The target is small nuclear ribonucleoprotein Sm D2.

Target sequence: MSRPMDEDTNQGGKNEEEEFNTGPLSVLMMSVKNNTQVLINCRNNKKLLGRVRAFDRHCNMVLENVREMWTEVPKTGKGKKKAQPVNKDRFISKMFLRGDSVIIVLRNPK

Starting minibinder sequence: SLPIFRVKIKPGKLGEYELEVYQEGSDKPIVPALVRDRESIIRLLREAGRDPDKPYEITLEEAIEKLASFDDPNSKQIAESLQKYLDFLQNQ

Predicted complex (target, then binder):
Amino acid sequence: MSRPMDEDTNQGGKNEEEEFNTGPLSVLMMSVKNNTQVLINCRNNKKLLGRVRAFDRHCNMVLENVREMWTEVPKTGKGKKKAQPVNKDRFISKMFLRGDSVIIVLRNPK
Amino acid sequence: SLPIFRVKIKPGKLGEYELEVYQEGSDKPIVPALVRDRESIIRLLREAGRDPDKPYEITLEEAIEKLASFDDPNSKQIAESLQKYLDFLQNQ
Repeated sequence: MSRPMDEDTNQGGKNEEEEFNTGPLSVLMMSVKNNTQVLINCRNNKKLLGRVRAFDRHCNMVLENVREMWTEVPKTGKGKKKAQPVNKDRFISKMFLRGDSVIIVLRNPK
Repeated sequence: SLPIFRVKIKPGKLGEYELEVYQEGSDKPIVPALVRDRESIIRLLREAGRDPDKPYEITLEEAIEKLASFDDPNSKQIAESLQKYLDFLQNQ
């Protein structure tokens, strides 16, 4: 009595994959399929360079081998010269990113 | 003498936008990009006199210039990200 559920699961998976291949989320699907990097601007002024392992229609993502990048302007108490921006980064082997944090996703054109 | 890139702006079903970047003269897109900040793209399209619900094509440089001119922080971030992408493409 439970056989039909297996076939429905396959159909659902196929329809979602086709939807993701041809729409705005294709940049994420190509990262999963081709193991390519994406660059993501987040609302917290950080940029993420990494590979997408999983995602959903709301752009929630699991990312791997992530280089998180941002710029800091040091606060100076001396006041003689304007502080220069400093570029910072760190490596994150695996992370979850909420879709609400995403401003733009670009594929690395390599 | 630098290569010219175009972007095709296409609305998505959930209010996001897809940007397809390609080099002028080529029919193979280099990359799609996904923009979740719909208000920046809607403003760009409306100021160009275009329907936000229909596709529109513009040079990547013009898109960057327009977005950078807006007094909105999100629009400026998108412009900066696109500019870095353009610099990368032109320095290959």

However plausible they look, the structures and binding effects we discuss are all computed predictions, and none has been measured.

## Step 1: I78→V

We begin with the starting design as our parent sequence, meaning the best design so far. In the binder's third helix, I78 rests against the target's I103, and I78→V shortens it by one carbon.

The mutation is predicted to destabilize the complex, so we keep isoleucine. Valine touches the target's I104 instead, and elsewhere the binder's L34 loses contact with target L25. The smaller side chain may let the binder settle differently, loosening the packing some distance away.

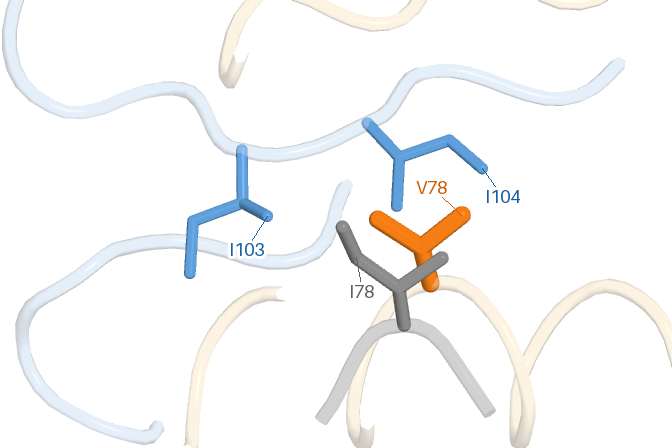
I78→V beside target I103 and I104, with the old side chain in gray, the new one in orange and the target's residues in blue. Dashes in these pictures mark polar contacts in a single prediction; only those that persist from model to model count as bonds in the text.

## Step 2: R36→I

Now consider R36→I, in a binder loop. The arginine lies against target C59 and V102 and hydrogen-bonds to the backbone of G99, while its own backbone pairs with that of I103.

Predicted affinity is lower, and arginine stays. Isoleucine preserves both the packing and the backbone pairing, but a hydrocarbon side chain cannot make the hydrogen bond to G99. That missing bond is the likely cost.

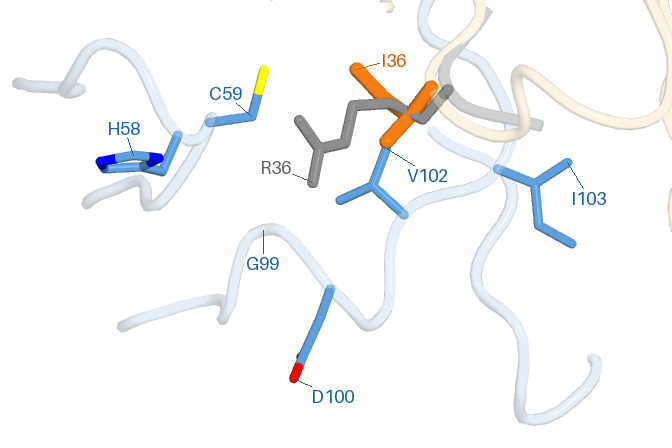
R36→I, with target C59, G99, V102 and I103 around it.

## Step 3: K84→H

On the binder's third helix, K84 sits close to another positive charge, the target's K47. K84→H puts a shorter, mostly uncharged side chain there.

This change is predicted to be neutral, and we leave the parent sequence as it is. Histidine makes no lasting contact with the target. Perhaps the repulsion is mild to begin with, since flexible lysines can turn away from each other into water.

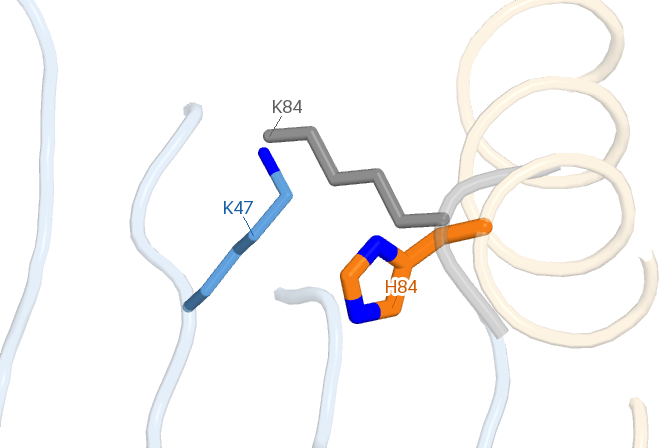
K84→H and the target's K47.

## Step 4: L34→F

L34, on the binder's third strand, nestles among target P24, L25, L28 and V105, and its backbone hydrogen-bonds to that of V105. What happens with the larger, aromatic side chain of L34→F?

It is predicted to be deleterious, so leucine remains. Phenylalanine holds on to all those partners and also reaches target V27 and C59. The contacts alone don't explain the loss, though a flat, rigid ring may fit this hydrophobic patch less comfortably than leucine does.

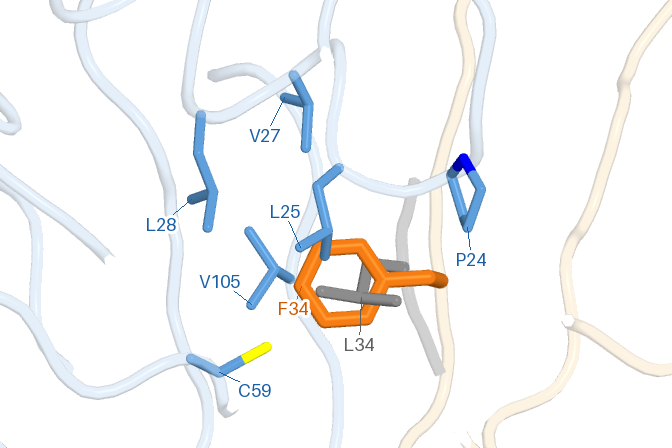
L34→F among target P24, L25, V27, L28, C59 and V105.

## Step 5: A33→W

Next door on the same strand, the binder's A33 touches the target's L106. A33→W trades its methyl group for the largest side chain available.

Predicted affinity is far lower, and we discard the mutation. The variant cannot be placed reliably on the target, so we have no new contacts to inspect. A reasonable guess is that tryptophan is too bulky to let this strand lie alongside the target's strand.

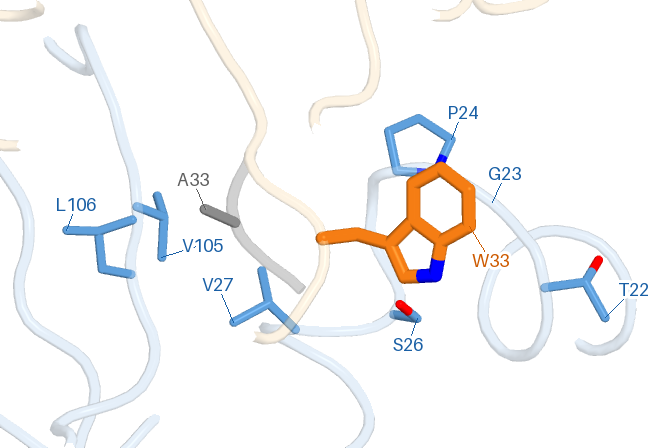
A33→W, shown with target residues including P24, V27, V105 and L106.

## Step 6: V21→I

We move to the binder's second strand, where V21 has no persistent contact with the target. V21→I adds a single carbon.

The mutation is predicted to stabilize the complex greatly, and this variant becomes the parent sequence. Isoleucine only grazes target L106. Elsewhere, binder E18 gains contact with target G23, and binder V31 leaves target R107. These small changes hardly account for so large an effect. Possibly isoleucine fills space within the binder and supports the residues that face the target.

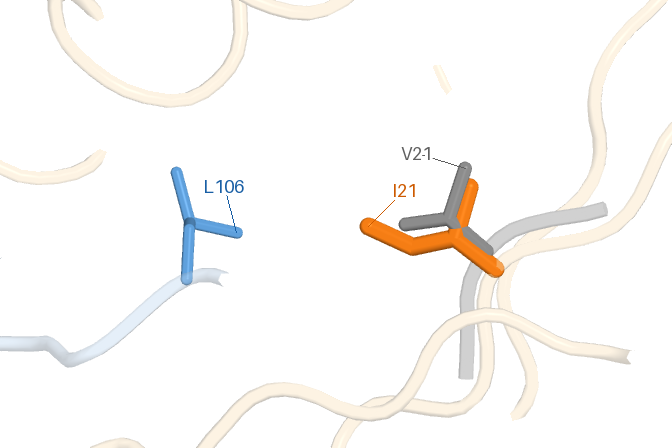
V21→I and the target's L106.

## Step 7: L82→M

In the new parent sequence, L82 on the third helix leans on target I104 and L106. L82→M exchanges it for an unbranched side chain of similar size.

The exchange is predicted to be deleterious, and we retain leucine. Methionine keeps no consistent hold on the target. It is hydrophobic too, but more flexible, and leucine's branched shape probably sits better against this strand.

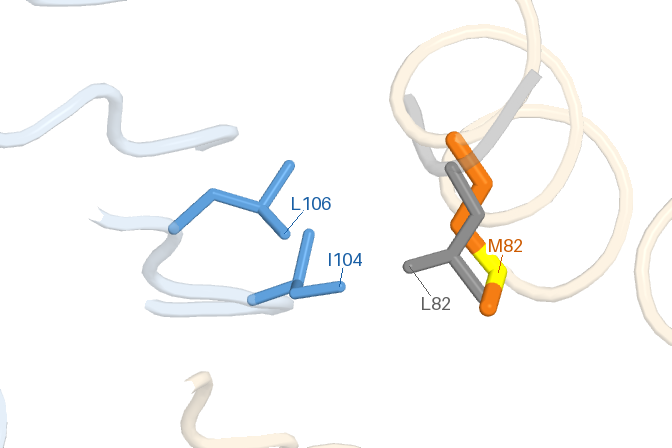
L82→M near target I104 and L106.

## Step 8: E16→W

Back on the second strand, the binder's E16 touches target P24. With E16→W, a charged side chain gives way to a broad aromatic one.

Here the prediction is a strongly destabilized complex, so glutamate stays. Tryptophan spreads over target P24, L25, H58 and C59. But notice the neighbors: binder L34 loses target L25 and L28, and binder L14 loses target R57. The ring seems to compete for a surface that L34 already occupies, displacing more useful packing than it supplies.

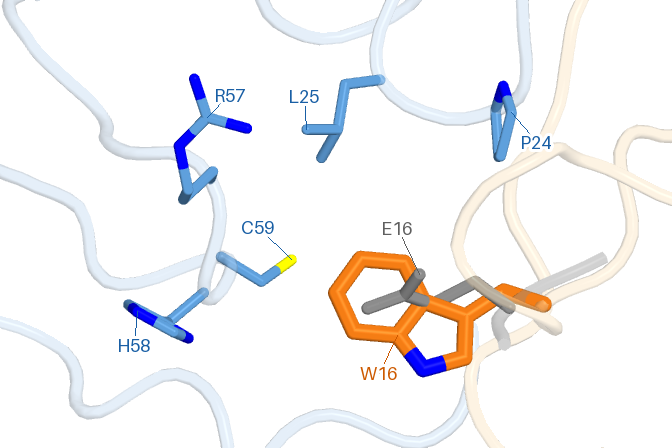
E16→W with target P24, L25, R57, H58 and C59.

## Step 9: A33→I

We return to the binder's A33, on the third strand against target L106. This time the mutation is A33→I, a branched residue that is common in strands.

Predicted affinity is essentially unchanged, and alanine keeps its place. Isoleucine touches target I104 as well as L106, and binder D37 picks up packing with target I103. Meanwhile, binder L82 loses target I104 and binder F88 loses target K110. The gains and losses may cancel. There appears to be room for moderate bulk here, though not for tryptophan.

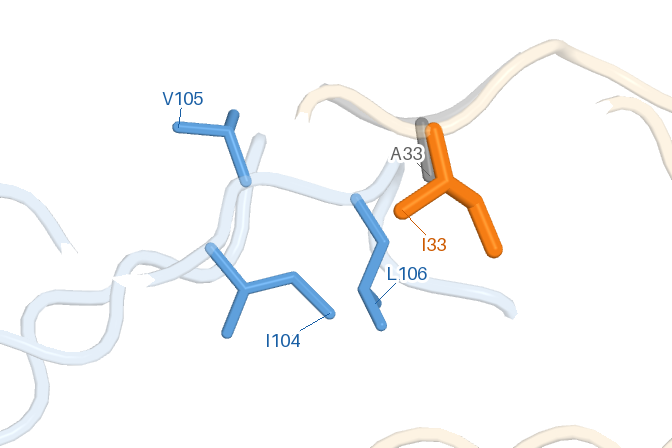
A33→I alongside target I104, V105 and L106.

## Step 10: P32→F

One position earlier, the binder's P32 sits against V27 and M30 on a target helix. P32→F replaces its compact ring with an aromatic side chain and frees a backbone NH.

This mutation is predicted to be highly deleterious and is set aside. Phenylalanine makes a backbone hydrogen bond with target R107 but gives up the helix. Binder A33 gains target I104, while binder L82 and F88 lose target I104 and K110, respectively. Proline's fit against the helix, and perhaps its rigidity, seem to outweigh the new bond.

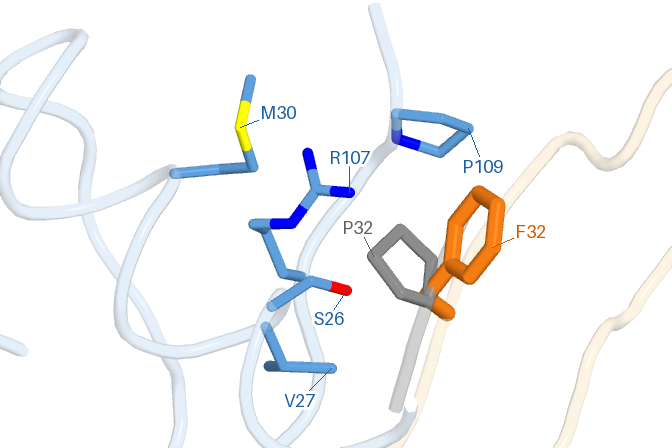
P32→F, with target V27, M30 and R107 among the residues drawn.

## Step 11: Q77→R

Q77, on the binder's third helix, hydrogen-bonds to target N45. Q77→R makes the side chain longer and positively charged.

The predicted effect is neutral, so the parent sequence stands. Arginine keeps the bond to N45, lies against that residue and also bonds to the backbone of target C42. Binder Y85 gains a hydrogen bond to target R107 as well. Exposed hydrogen bonds largely replace bonds to water, which may be why these additions bring no net gain.

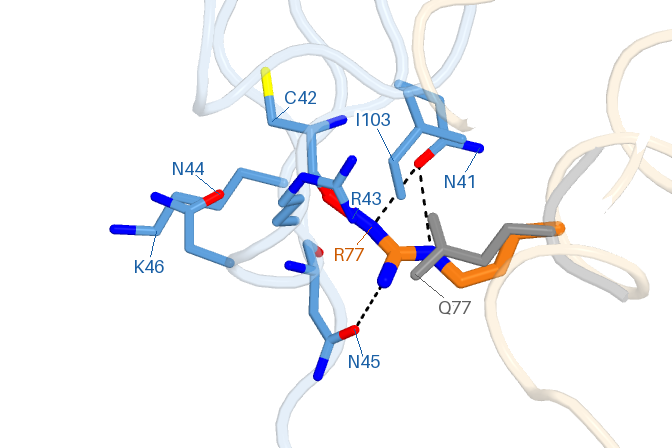
Q77→R near target N41, C42 and N45.

## Step 12: R36→I

Now we see R36→I again, in a parent sequence that carries I21. Here the binder's loop arginine hydrogen-bonds to the backbones of both H58 and G99 on the target, besides touching C59 and V102 and pairing with I103.

This time predicted affinity is much lower, and we again keep arginine. Isoleucine retains the packing and backbone pairing but loses the side-chain hydrogen bonds, and binder E18 slips off target G23. The penalty may be larger than before because arginine is doing more in this background.

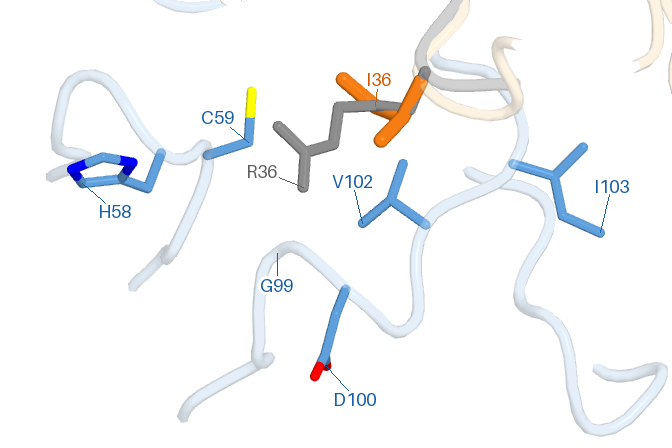
R36→I beside target H58, C59, G99, V102 and I103.

## Step 13: L34→V

L34→V shrinks the binder's third-strand leucine, the one that reaches target P24, L25, L28 and V105.

The shorter side chain is predicted to destabilize the complex and is not carried forward. Valine still touches P24 and V105 and keeps the backbone bond, but it falls short of L25 and L28. Taken together with phenylalanine, this suggests a patch that suits leucine in both length and shape.

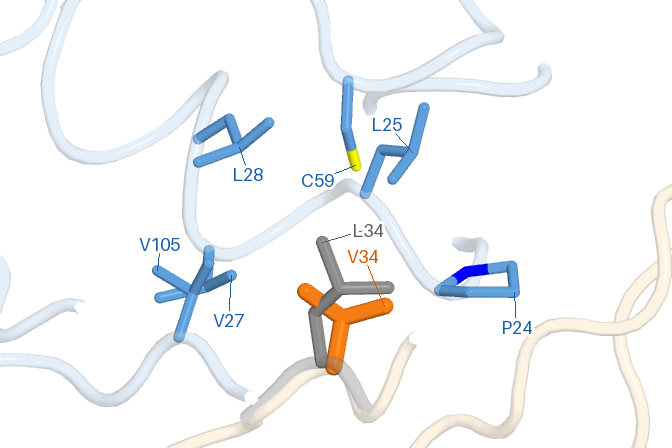
L34→V amid target residues including P24, L25, L28 and V105.

## Step 14: Y85→D

Farther along the binder's third helix, Y85 lays its ring against target P109. Y85→D substitutes a short, negatively charged side chain.

The mutation is predicted to be severely deleterious, so we drop it. No dependable arrangement of the complex emerges, which leaves any explanation tentative. Aspartate removes the ring's packing and may be too short to find a new partner in return. It is also a poor helix former.

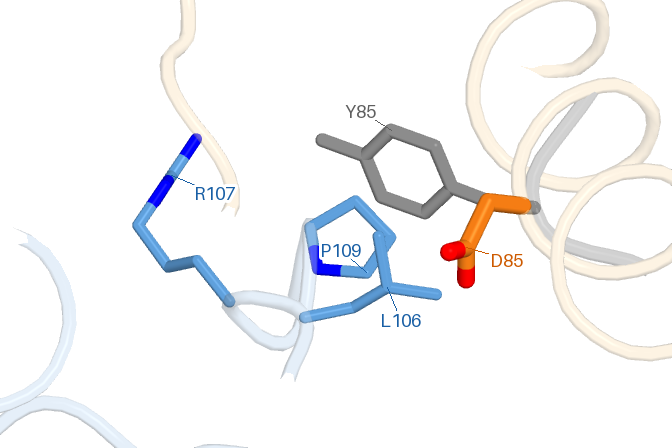
Y85→D, with the variant laid onto the parent's pose, near target L106, R107 and P109.

## Step 15: R36→Y

R36→Y brings an aromatic ring and a hydroxyl to the binder's loop. Recall that this arginine touches target C59 and V102, pairs with I103 and reaches the backbones of H58 and G99.

Tyrosine is predicted to destabilize the complex sharply, and arginine remains. We get no trustworthy placement for this variant. Presumably a stiff ring cannot follow arginine's path to the target backbone, so tyrosine, like isoleucine, would leave those hydrogen bonds unmade.

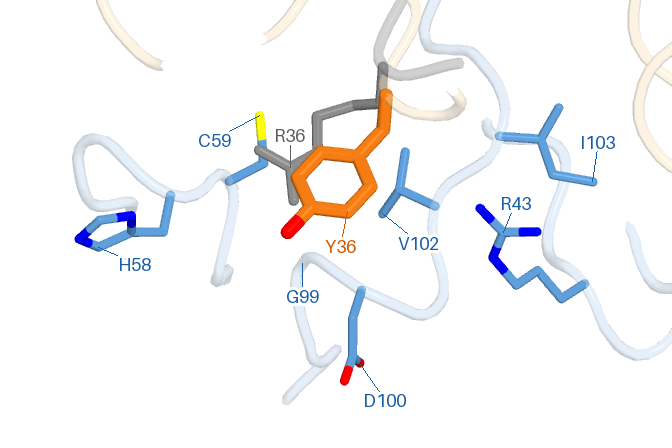
R36→Y with target R43, H58, C59, G99 and V102 nearby.

## Step 16: F88→W

Near the end of the binder's third helix, F88 meets the target's terminal residues, P109 and K110. F88→W enlarges the ring system.

With tryptophan, predicted affinity is lower, so we stay with phenylalanine. The new ring keeps P109 but loses K110, although binder V31 regains target R107. The smaller ring probably tucks more neatly against the target's tail.

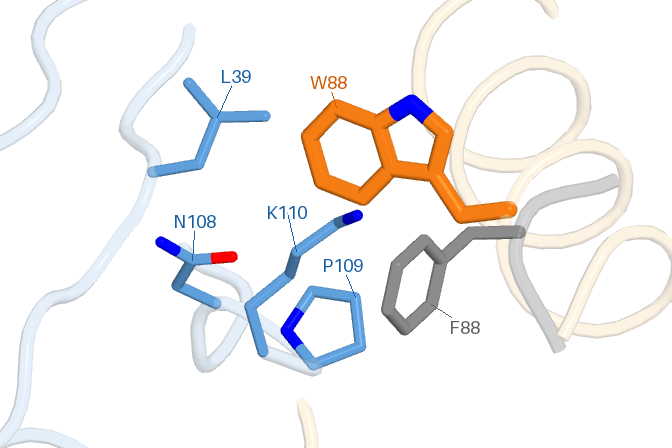
F88→W and target L39, N108, P109 and K110.

## Step 17: N74→M

Toward the other end of that helix, the binder's N74 only brushes target R43 and I103. N74→M offers a longer, nonpolar side chain.

The substitution is predicted to be deleterious, and asparagine is retained. Methionine makes fuller contact with both R43 and I103, and binder V31 again meets target R107, so the contacts don't account for the result. One possibility is that a polar residue is better tolerated beside the charge of R43.

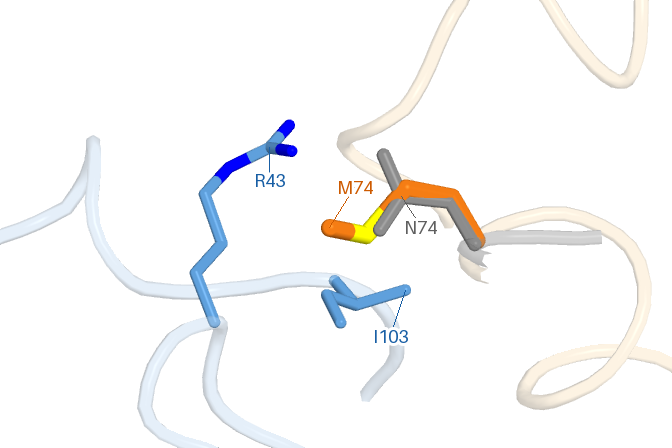
N74→M next to target R43 and I103.

## Step 18: D37→I

In the binder loop that holds R36, D37 forms a salt bridge with the target's R43. D37→I replaces the acid with a branched hydrocarbon.

Predicted affinity comes out far lower, and we keep aspartate. Isoleucine lies against target R43 and I103, but the salt bridge is gone. Covering part of an arginine while removing its countercharge probably costs much more than the packing returns.

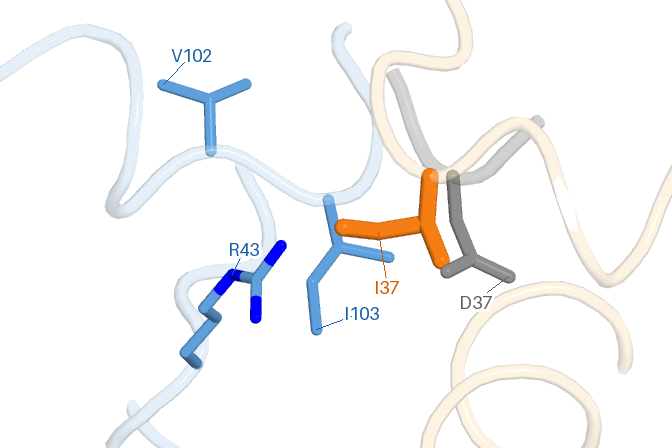
D37→I beside target R43, V102 and I103.

## Step 19: Y85→E

We come back to the binder's Y85, on the third helix against target P109. Y85→E introduces an acid one carbon longer than aspartate.

The mutation is predicted to be beneficial, and it joins the parent sequence. Glutamate gives up P109 and forms a salt bridge with target R107. Elsewhere, binder V31, L34 and S81 gain contact with target R107, C59 and I104, respectively, while binder L82 loses I104. Why do the two acids differ so much? Glutamate likely has the reach that aspartate lacks, and it is more at home in a helix.

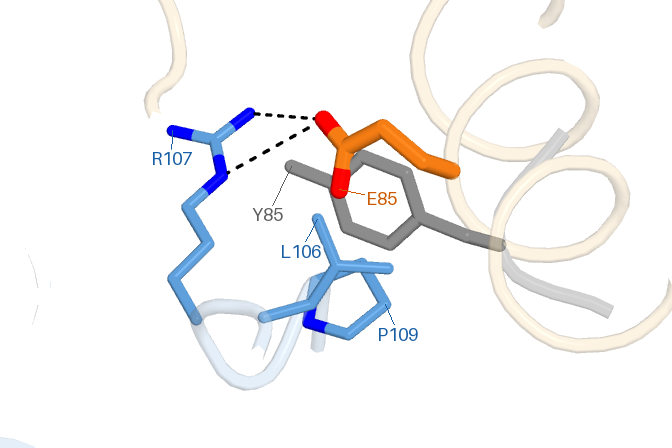
Y85→E with target L106, R107 and P109.

## The best design and what Sm D2 wants

The best design of the series carries V21→I and Y85→E, and its predicted affinity is far higher than that of the starting design.

Final sequence: SLPIFRVKIKPGKLGEYELEIYQEGSDKPIVPALVRDRESIIRLLREAGRDPDKPYEITLEEAIEKLASFDDPNSKQIAESLQKELDFLQNQ

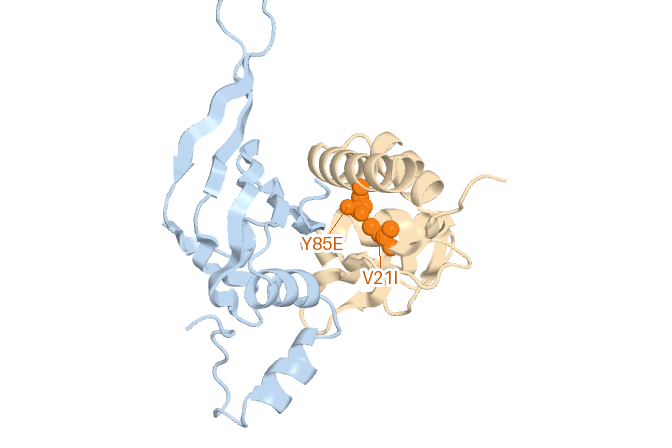
The whole final complex, with the target in pale blue, the binder in pale orange and the side chains that differ from the start as orange spheres.

So what do the predictions favor? At the center, they favor a binder strand and adjoining loop that pair with the target's backbone at I103 and V105, with side chains sized to fit. That means proline at binder position 32 against the target helix, alanine or isoleucine at 33, and leucine at 34 in the patch around target L25 and L28. Isoleucine at 21 gives the largest predicted gain, despite scarcely reaching the target. On the binder's third helix, I78, L82 and F88 are each preferred to the similar residue tried, although L82 has no steady target contact in the final model.

Around that hydrophobic center, the predictions favor polar groups that reach specific partners: arginine at 36 for the target backbone at H58 and G99, aspartate at 37 for target R43, and glutamate at 85 for target R107. The mutations tried at binder positions 77 and 84 make little difference.

The predictions argue against aromatic bulk at binder positions 16, 32, 33, 34 and 36, against replacing the polar side chains at 36, 37 and 74 with hydrophobic ones, and against too short an acid at 85. Several of these variants touch more of the target and still have lower predicted affinity, so judge each new contact together with what it displaces.